Client: The target is the B30.2/SPRY domain of the human E3 ubiquitin-protein ligase TRIM9. Its sequence is: SEVAWFAFDPGSAHSDIILSNDNLTVTCSSYDDRVVLGKTGFSKGIHYWELTVDRYDNHPDPAFGVARMDVMKDVMLGKDDKAWAMYVDNNRSWFMHNNSHTNRTEGGITKGATIGVLLDLNRKNLTFFINDEQQGPIAFDNVEGLFFPAVSLNRNVQVTLHTGLPVPDF

The starting binder, a nanobody, is: DVQLVESGGGLVQAGGSLRLSCAASGFTSSVKYMYWGRQAPGKGREWVSGIKVKNDRTAYASSVKGRFTISRDNAKNTLYLQMNNLKPEDTALYYCARHAWNPSLGRWTLYWGQGTQVTVSS

Folding the sequences together gives this model.
């Protein structure tokens, strides 16, 4: 059967990540970035999930996206060549892969924001949404291989994963 | 106390139809997503269908697409699953779930119902 519900994977999380809510909610109090992956990997098809920013105090710098299983867990998502992410704060976002920031875009997140991640492995691209609006252009193209949902967290930000969702209409 | 109560299950012959209902009570905060899931004996939970409350967009597991329809009636605080052309492999305990804001915990929380049994005979 199709895997549509999935959660974060305690086995892939940096030890500073605190998981709760049937592994759907993650937080980290560290000033430094810490990574956790979803437990389901995708190598084909179109996949969409969302994350809500439940708590956004103390100016955290979360990043949202996809990663390989062997991504570094103690750096911002996208710092190495094993992750493709949108880094976002309360003012702006960037796309990050292999320690490269691209496509600075005005607008950011506050408490209550919803992040959408659209992984289209048929077209081989990755697109991000904030509050149901596409953030920037197609963030990455020519993506292929096995990807896991991924986030990096710091400064007590808390996010909750939402799955089993319709693909956005755009 | 928050509560989700499913009803409408039963025994039905293959090819038949059933309509499940999930009545919600005690929820006073925002609800973001509502779902139907099922669990056959000896198997894990299987996602069946979901609906995004903001815009009523729906999604279905491939095994039920075209046969099942999720809908809701906000005035009655009830979620429905219309199941047509039922097959023996649809036999399972069907339960609803929802992601709702829990202000005491400060997070979106997944709540589950107890389930209603659907048995499809050949």
């Amino acid at each position: 059967s199709e895997v549509a519900w999935f959660a974060f994977d305690p086995g892939s999380a940096h030890s500073d990540i605190i998981l709760s809510n049937d592994n759907l909610t993650v937080t980290c109090s560290s000033y430094d970035d810490r990574v956790v992956l979803g437990k389901t990997g995708f190598s084909k098809g179109i996949h969409y999930w969302e994350l809500t920013v439940d708590r956004y105090d103390n100016h955290p710098d979360p990043a949202f996206g996809v990663a390989r299983m062997d991504v570094m867990k103690d750096v911002m998502l996208g710092k190495d060549d094993k992750a493709w992410a949108m880094y976002v704060d309360n003012n702006r976002s960037w796309f990050m892969h292999n320690n490269s920031h691209t496509n600075r875009t005005e607008g950011g997140i506050t408490k209550g924001a919803t992040i959408g991640v659209l992984l289209d492995l048929n077209r081989k691209n990755l697109t991000f949404f904030i509050n149901d609006e596409q953030q920037g252009p197609i963030a990455f193209d020519n993506v292929e291989g096995l990807f896991f949902p991924a986030v990096s967290l710091n400064r007590n930000v808390q996010v909750t994963l939402h799955t089993g969702l319709p693909v956005p209409d755009f | 106390d928050v509560q989700l109560v499913e009803s409408g299950g039963g025994l039905v012959q293959a090819g038949g139809s059933l309509r499940l209902s999930c009545a919600a009570s005690g929820f006073t905060s925002s609800v973001k997503y509502m779902y139907w899931g099922r669990q056959a004996p000896g198997k894990g939970r299987e996602w069946v269908s979901g609906i995004k409350v903001k815009n009523d967009r729906t999604a279905y597991a491939s095994s039920v697409k075209g046969r099942f329809t999720i809908s809701r009636d906000n005035a009655k605080n009830t979620l429905y699953l219309q199941m047509n052309n039922l097959k023996p492999e649809d036999t399972a305990l069907y339960y609803c779930a929802r992601h709702a804001w829990n202000p005491s915990l400060g997070r979106w929380t997944l709540y589950w119902g107890q389930g209603t049994q659907v048995t499809v005979s050949s």

Where does it sit?

Consultant: Across a set of strands and their neighboring loops. The target offers an acidic patch at Glu50 and Asp132, a strand surface around Thr52 and His162, and nonpolar footholds at Trp5, Leu165 and Pro166. Numbering is sequential along each chain, not an antibody scheme. All structures and effects on binding here are computed predictions, not measurements.

Client: With the starting design as the incumbent, what does R107E do?

Consultant: The predicted effect is neutral, so the incumbent stays. In the binder's CDR3, Arg107 hydrogen-bonds to target Ser20 and rests against Asn21. Glutamate only grazes that area, while binder Ser62 gains a hydrogen bond to target Glu2. The arginine seems dispensable in this setting.

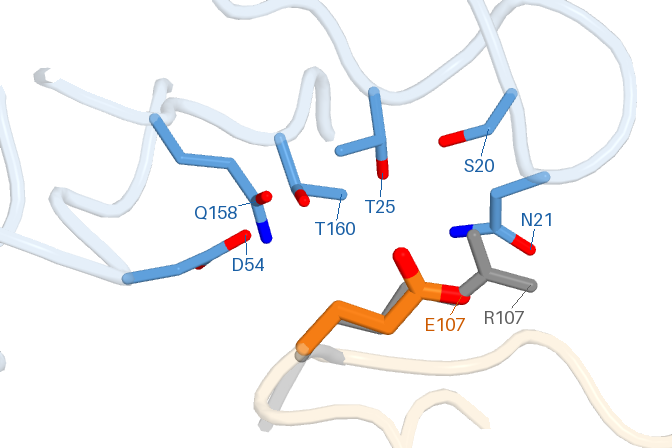
R107E near target Ser20 and Asn21, with the old side chain gray, the new one orange and target residues blue. Here and below, any dashes link polar atoms that lie close in one sampled model; some don't hold up in repeat predictions, and the text doesn't count them.

Client: What about K32Y, in CDR1?

Consultant: Predicted binding is essentially unchanged. Binder Lys32 lies against target Thr52 and hydrogen-bonds to Thr114. Tyrosine touches both, reaches His162 and bonds to Glu50, but binder Tyr33 loses its own bond to Glu50. It looks like an even trade, and the mutation is dropped.

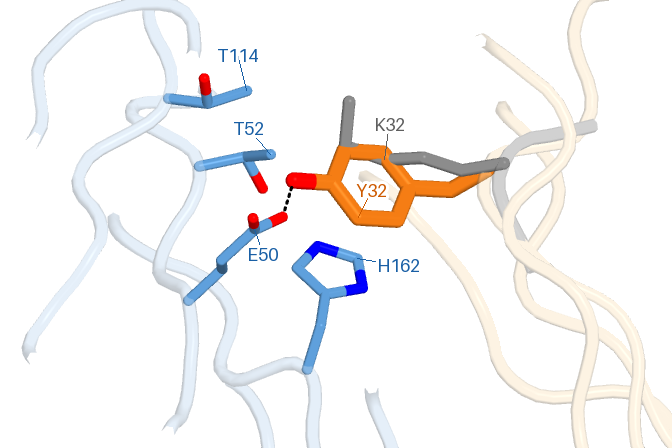
K32Y beside target Glu50, Thr52, Thr114 and His162.

Client: And K32N/A59I/T109Y?

Consultant: The predicted effect is probably negative. Asn32 loses the bond to target Thr114, Ile59 in CDR2 spreads from target Pro166 onto Gly164 and Leu165, and Tyr109 in CDR3 finds no lasting partner. The whole binder shifts, and no single mutation can be blamed.

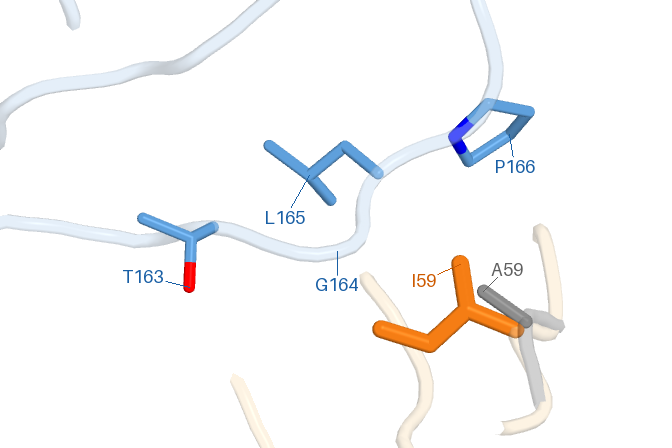
A59I near target Gly164, Leu165 and Pro166, with the old binder laid onto the new pose.

Client: How does R57Y/A59L fare?

Consultant: It has a large negative predicted effect. Both new CDR2 residues still meet target Pro166, but Arg57's hydrogen bond to the target's Val167 backbone and its salt bridge with Asp169 disappear. Uncharged tyrosine cannot replace that ion pair, which may explain the drop, though the bulkier leucine could contribute.

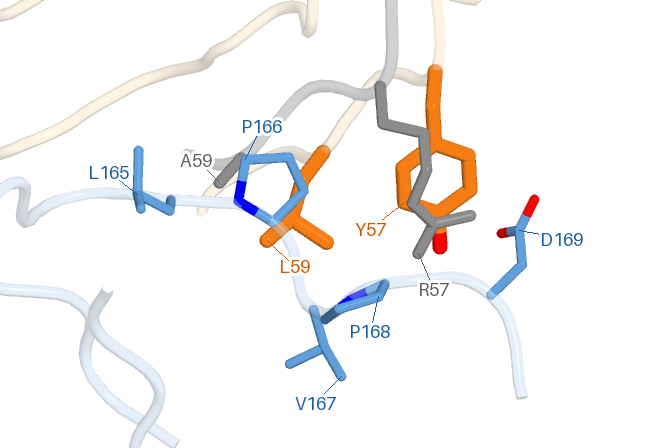
R57Y/A59L along target Pro166, Val167 and Asp169.

Client: What happens with H99I/W108R, in CDR3?

Consultant: The predicted effect is strongly negative. Ile99 touches target His162 without the histidine's hydrogen bond. Binder Trp108 covers target Thr52, Thr160 and His162 and makes a backbone hydrogen bond with Asn21, whereas arginine keeps only Thr52, and the pose moves. A flexible, charged chain may be a poor substitute for a ring on this surface.

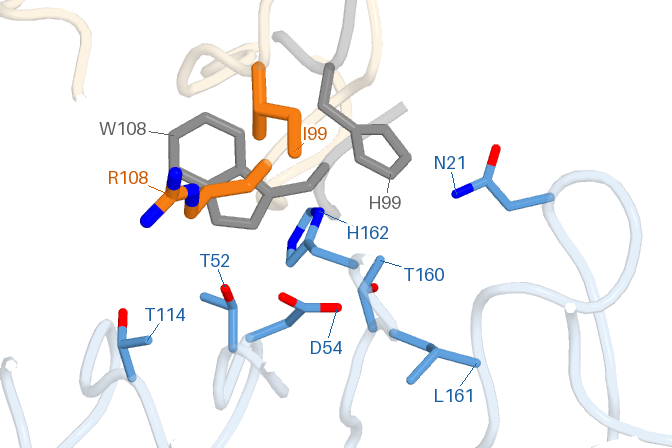
H99I/W108R facing target Thr52, Thr160 and His162.

Client: And K52H alone?

Consultant: That comes out negative in the prediction. Lys52 in CDR2 forms salt bridges with target Glu50 and Asp132. Histidine, shorter and mostly uncharged, makes neither. Binder Lys32 picks up Glu50, but apparently cannot make up for a long, positive side chain at 52.

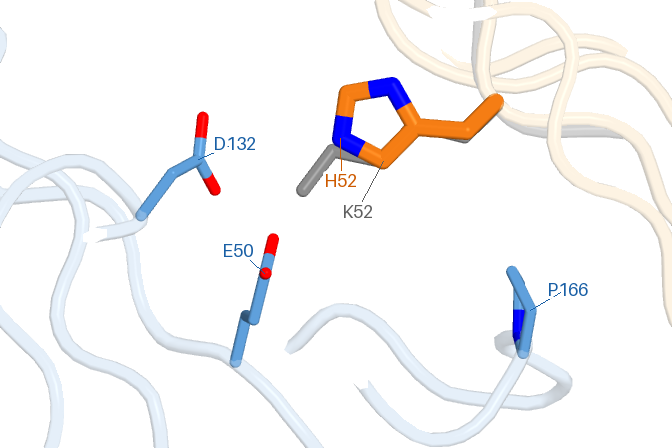
K52H near target Glu50, Asp132 and Pro166.

Client: What does H99Y/S104V/R107E give?

Consultant: A negative predicted effect, despite new hydrogen bonds. Tyr99 bonds to target Thr52, Asp54 and Thr160 instead of His162, and Glu107 to target Gln158 instead of Ser20. Position 104 stays off the interface. Meanwhile, binder Tyr35 and Arg57 lose contacts along the target loop from Thr163 to Pro166, so local gains may come at that loop's expense.

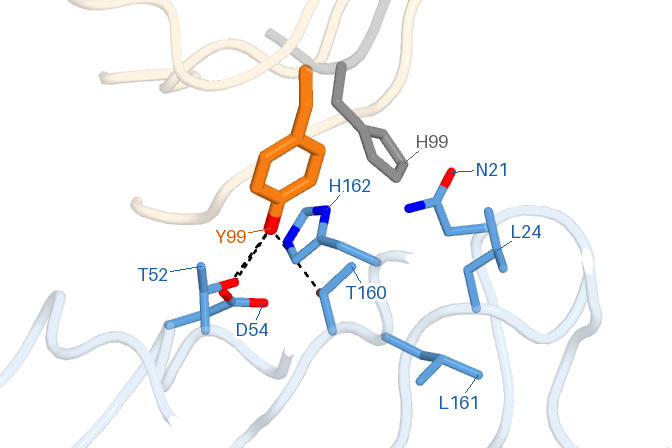
H99Y among target Thr52, Asp54, Thr160 and His162.

Client: How about K32L/Y35S/R57W?

Consultant: The effect on predicted binding is negative. Leu32 leaves target Thr52 and Thr114 for His162. In CDR1, Tyr35 nestles against target Trp5 and Gly164 and bonds to the Thr163 backbone, a reach that serine lacks. Trp57 lies along the target from Pro166 to Asp169 but forfeits arginine's polar bonds. Any of these losses could matter.

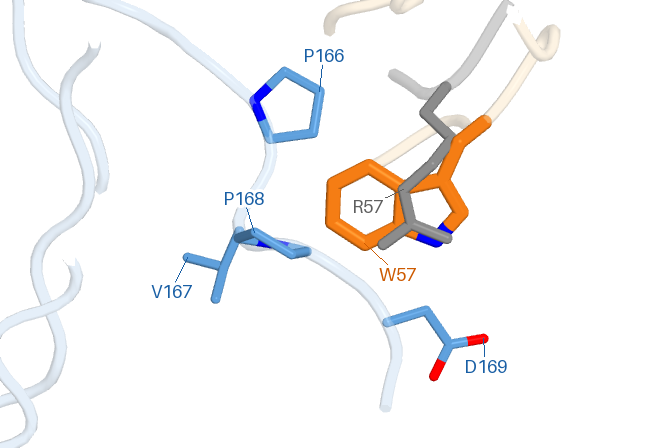
R57W beside target Pro166, Val167, Pro168 and Asp169.

Client: What does W108Y do?

Consultant: Its predicted effect is positive, and this design becomes the incumbent. Tyr108 keeps the backbone bond with target Asn21 and the contacts with Thr52 and His162, giving up Thr160. Binder Arg107 moves its hydrogen bond from target Ser20 to Asn21. The smaller ring may fit more comfortably, but the contacts alone don't explain the gain.

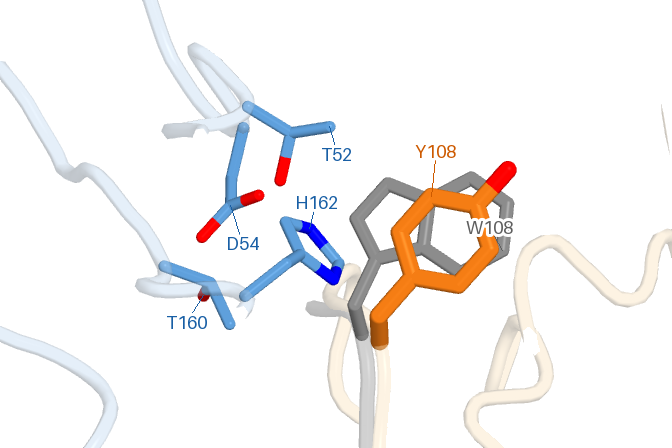
W108Y against target Thr52, Thr160 and His162.

Client: From there, what about Y35T/Y108W/T109H?

Consultant: The predicted effect is negative by a wide margin. Thr35 hardly reaches target Trp5 and Gly164 and loses the bond to Thr163. Trp108 regains target Thr160 and bonds to Thr52, and His109 bonds to target Asn21. Still, this round undoes a favorable mutation, and shrinking Tyr35 plausibly adds to the cost. Binder Glu46 also ends up near the like-charged target Glu2.

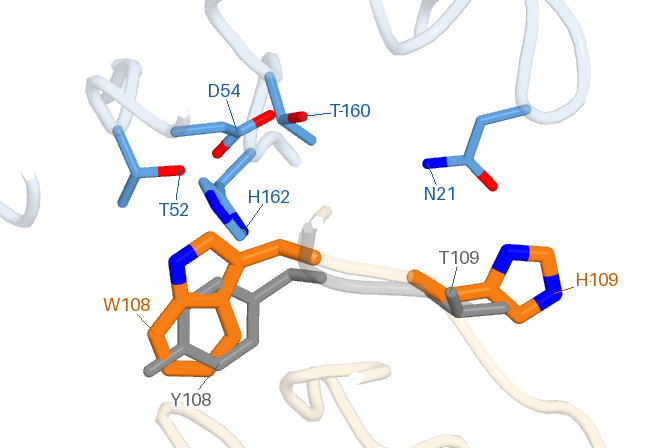
Y108W/T109H near target Asn21, Thr52, Thr160 and His162.

Client: And K54S, in CDR2?

Consultant: There is no appreciable predicted change, and the incumbent stands. Serine gives up Lys54's salt bridge with target Asp132. That bridge seems expendable, perhaps because binder Lys52 already pairs with the same aspartate.

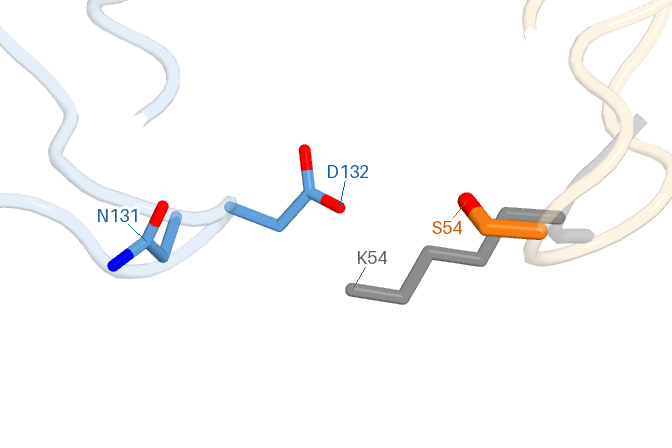
K54S beside target Asn131 and Asp132.

Client: What comes of S104V/R107E?

Consultant: This pair is predicted to have a negative effect. Position 104 still makes no stable contact. In this incumbent, Arg107 bonds to target Asn21 and leans on Thr25 and Asp54; glutamate keeps Thr25 and bonds to Ser20 instead. An acid near target Asp54 may be unwelcome, although the valine's part is not isolated.

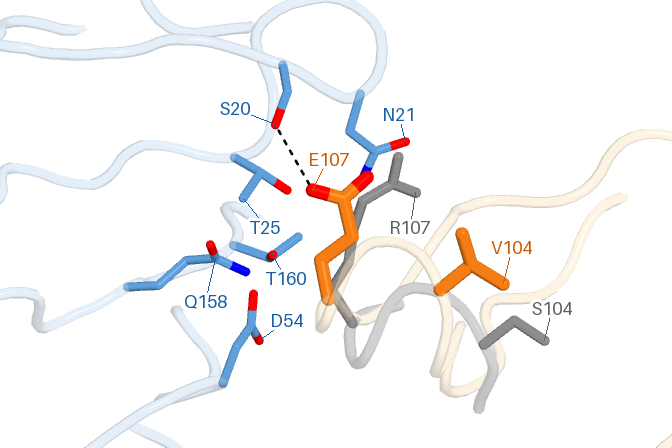
S104V/R107E with target Ser20, Asn21, Thr25 and Asp54.

Client: And S30G/R107E?

Consultant: Here too the predicted effect is negative. Position 30 in CDR1 has no settled target contact either way, and Glu107 loses the bond to target Asn21, merely skimming the surface. R107E is common to both rounds, which makes it the likely cause. Since it is neutral in the starting design, any cost would depend on its surroundings.

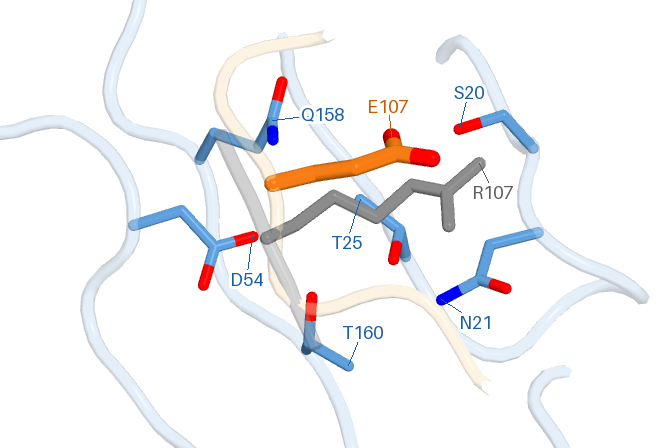
R107E near target Asn21, Thr25, Asp54 and Gln158.

Client: How does M34E/R107Y/T109I turn out?

Consultant: Slightly positive in the prediction, so all three mutations enter the incumbent. Tyr107 rests on target Asn21 and Thr25 without arginine's hydrogen bond. Glu34 in CDR1 has no lasting target contact, and Ile109, like the threonine before it, only brushes target Asn21. The contacts leave this small gain unexplained.

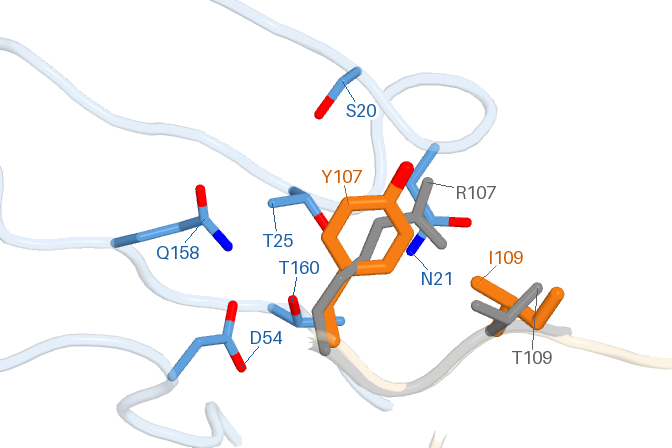
R107Y/T109I near target Asn21 and Thr25.

Client: What about H99S/Y107R?

Consultant: The predicted effect is positive, making this the new incumbent. Ser99 gives up the hydrogen bond and close contact with target His162. The restored Arg107 bonds to target Ser20 while staying against Asn21 and Thr25, and binder Lys32 moves from target His162 to Thr52. A small residue at 99 may relieve crowding, but neither mutation can take the credit alone.

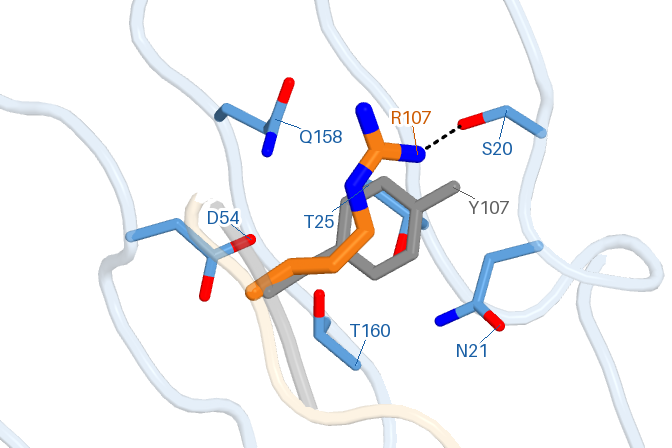
Y107R beside target Ser20, Asn21 and Thr25.

Client: And K32P/W101Y/I109K?

Consultant: The predicted effect is neutral, and none is carried forward. Pro32 abandons target Thr52 and Thr114. In CDR3, Tyr101 loses tryptophan's faint touch on target Asp54, and Lys109 remains at the fringe of target Asn21. These positions appear to contribute little, unless their effects cancel.

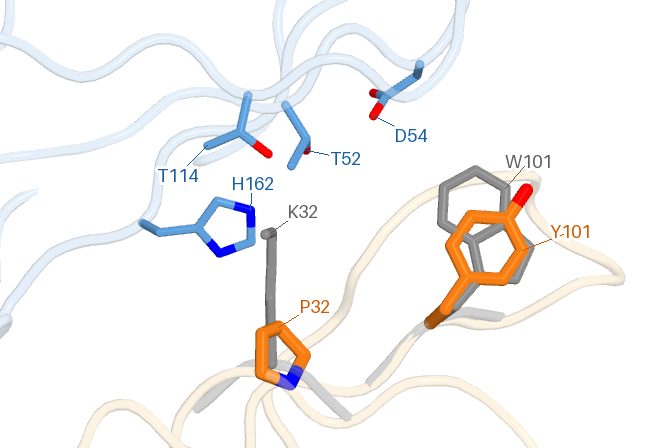
K32P/W101Y with target Thr52, Asp54 and Thr114.

Client: What does K32Y do on this incumbent?

Consultant: It has a slightly negative predicted effect. Tyr32 again exchanges lysine's bond to target Thr114 for one to Glu50 and reaches His162, while binder Tyr33 again loses its bond to Glu50. The neighboring tyrosines seem to compete for one partner, so the added ring brings no net benefit. Lys32 stays.

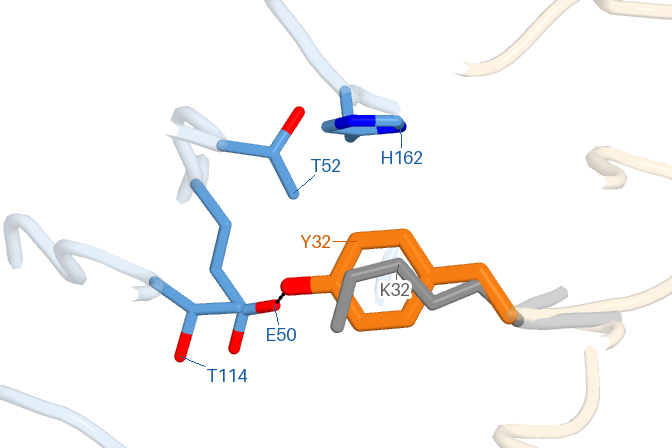
K32Y among target Glu50, Thr52, Thr114 and His162.

Client: Which design is best overall?

Consultant: The one carrying M34E/H99S/W108Y/T109I relative to the start. The combined predicted effect is strongly positive, and the interface is modelled with confidence. Its sequence is: DVQLVESGGGLVQAGGSLRLSCAASGFTSSVKYEYWGRQAPGKGREWVSGIKVKNDRTAYASSVKGRFTISRDNAKNTLYLQMNNLKPEDTALYYCARSAWNPSLGRYILYWGQGTQVTVSS

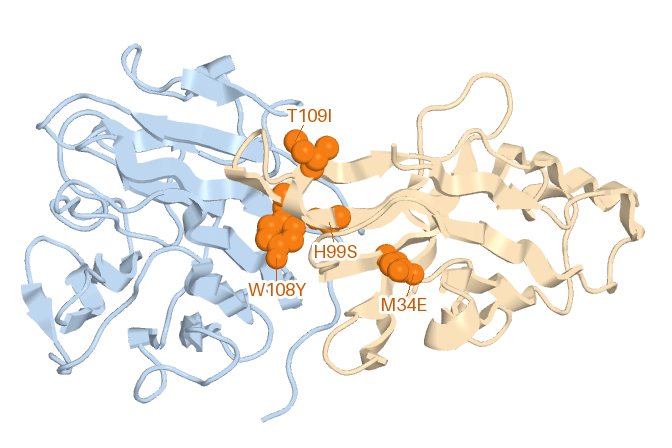
The final complex, with the target pale blue, the binder pale orange and the side chains that differ from the start as orange spheres.

Client: So what does this target want from a binder?

Consultant: The predictions favor long, positive side chains in CDR2: Lys52 between target Glu50 and Asp132, and Arg57 reaching target Asp169 and the Val167 backbone. They also favor aromatic residues. Binder Tyr33 bonds to target Glu50 and covers His162 and Leu165, while binder Tyr35 joins the framework's Trp47, Tyr95 and Trp112 around target Trp5. The case for Tyr35 and Arg57 rests on combined mutations, and that for Tyr33 and the framework on modelled contacts alone.

In CDR3, they prefer tyrosine to tryptophan at 108, over target Thr52 and His162, along with a small Ser99 paired with Arg107, which meets target Ser20 and Asn21. Binder positions 32, 54, 101 and 109 look more tolerant.

They disfavor replacing Lys52 with histidine, and combinations that remove Arg57, shrink Tyr35, put arginine at 108 or place glutamate at 107 beside Tyr108. Extra hydrogen bonds or larger side chains bring no reliable predicted gain when existing contacts are lost in exchange.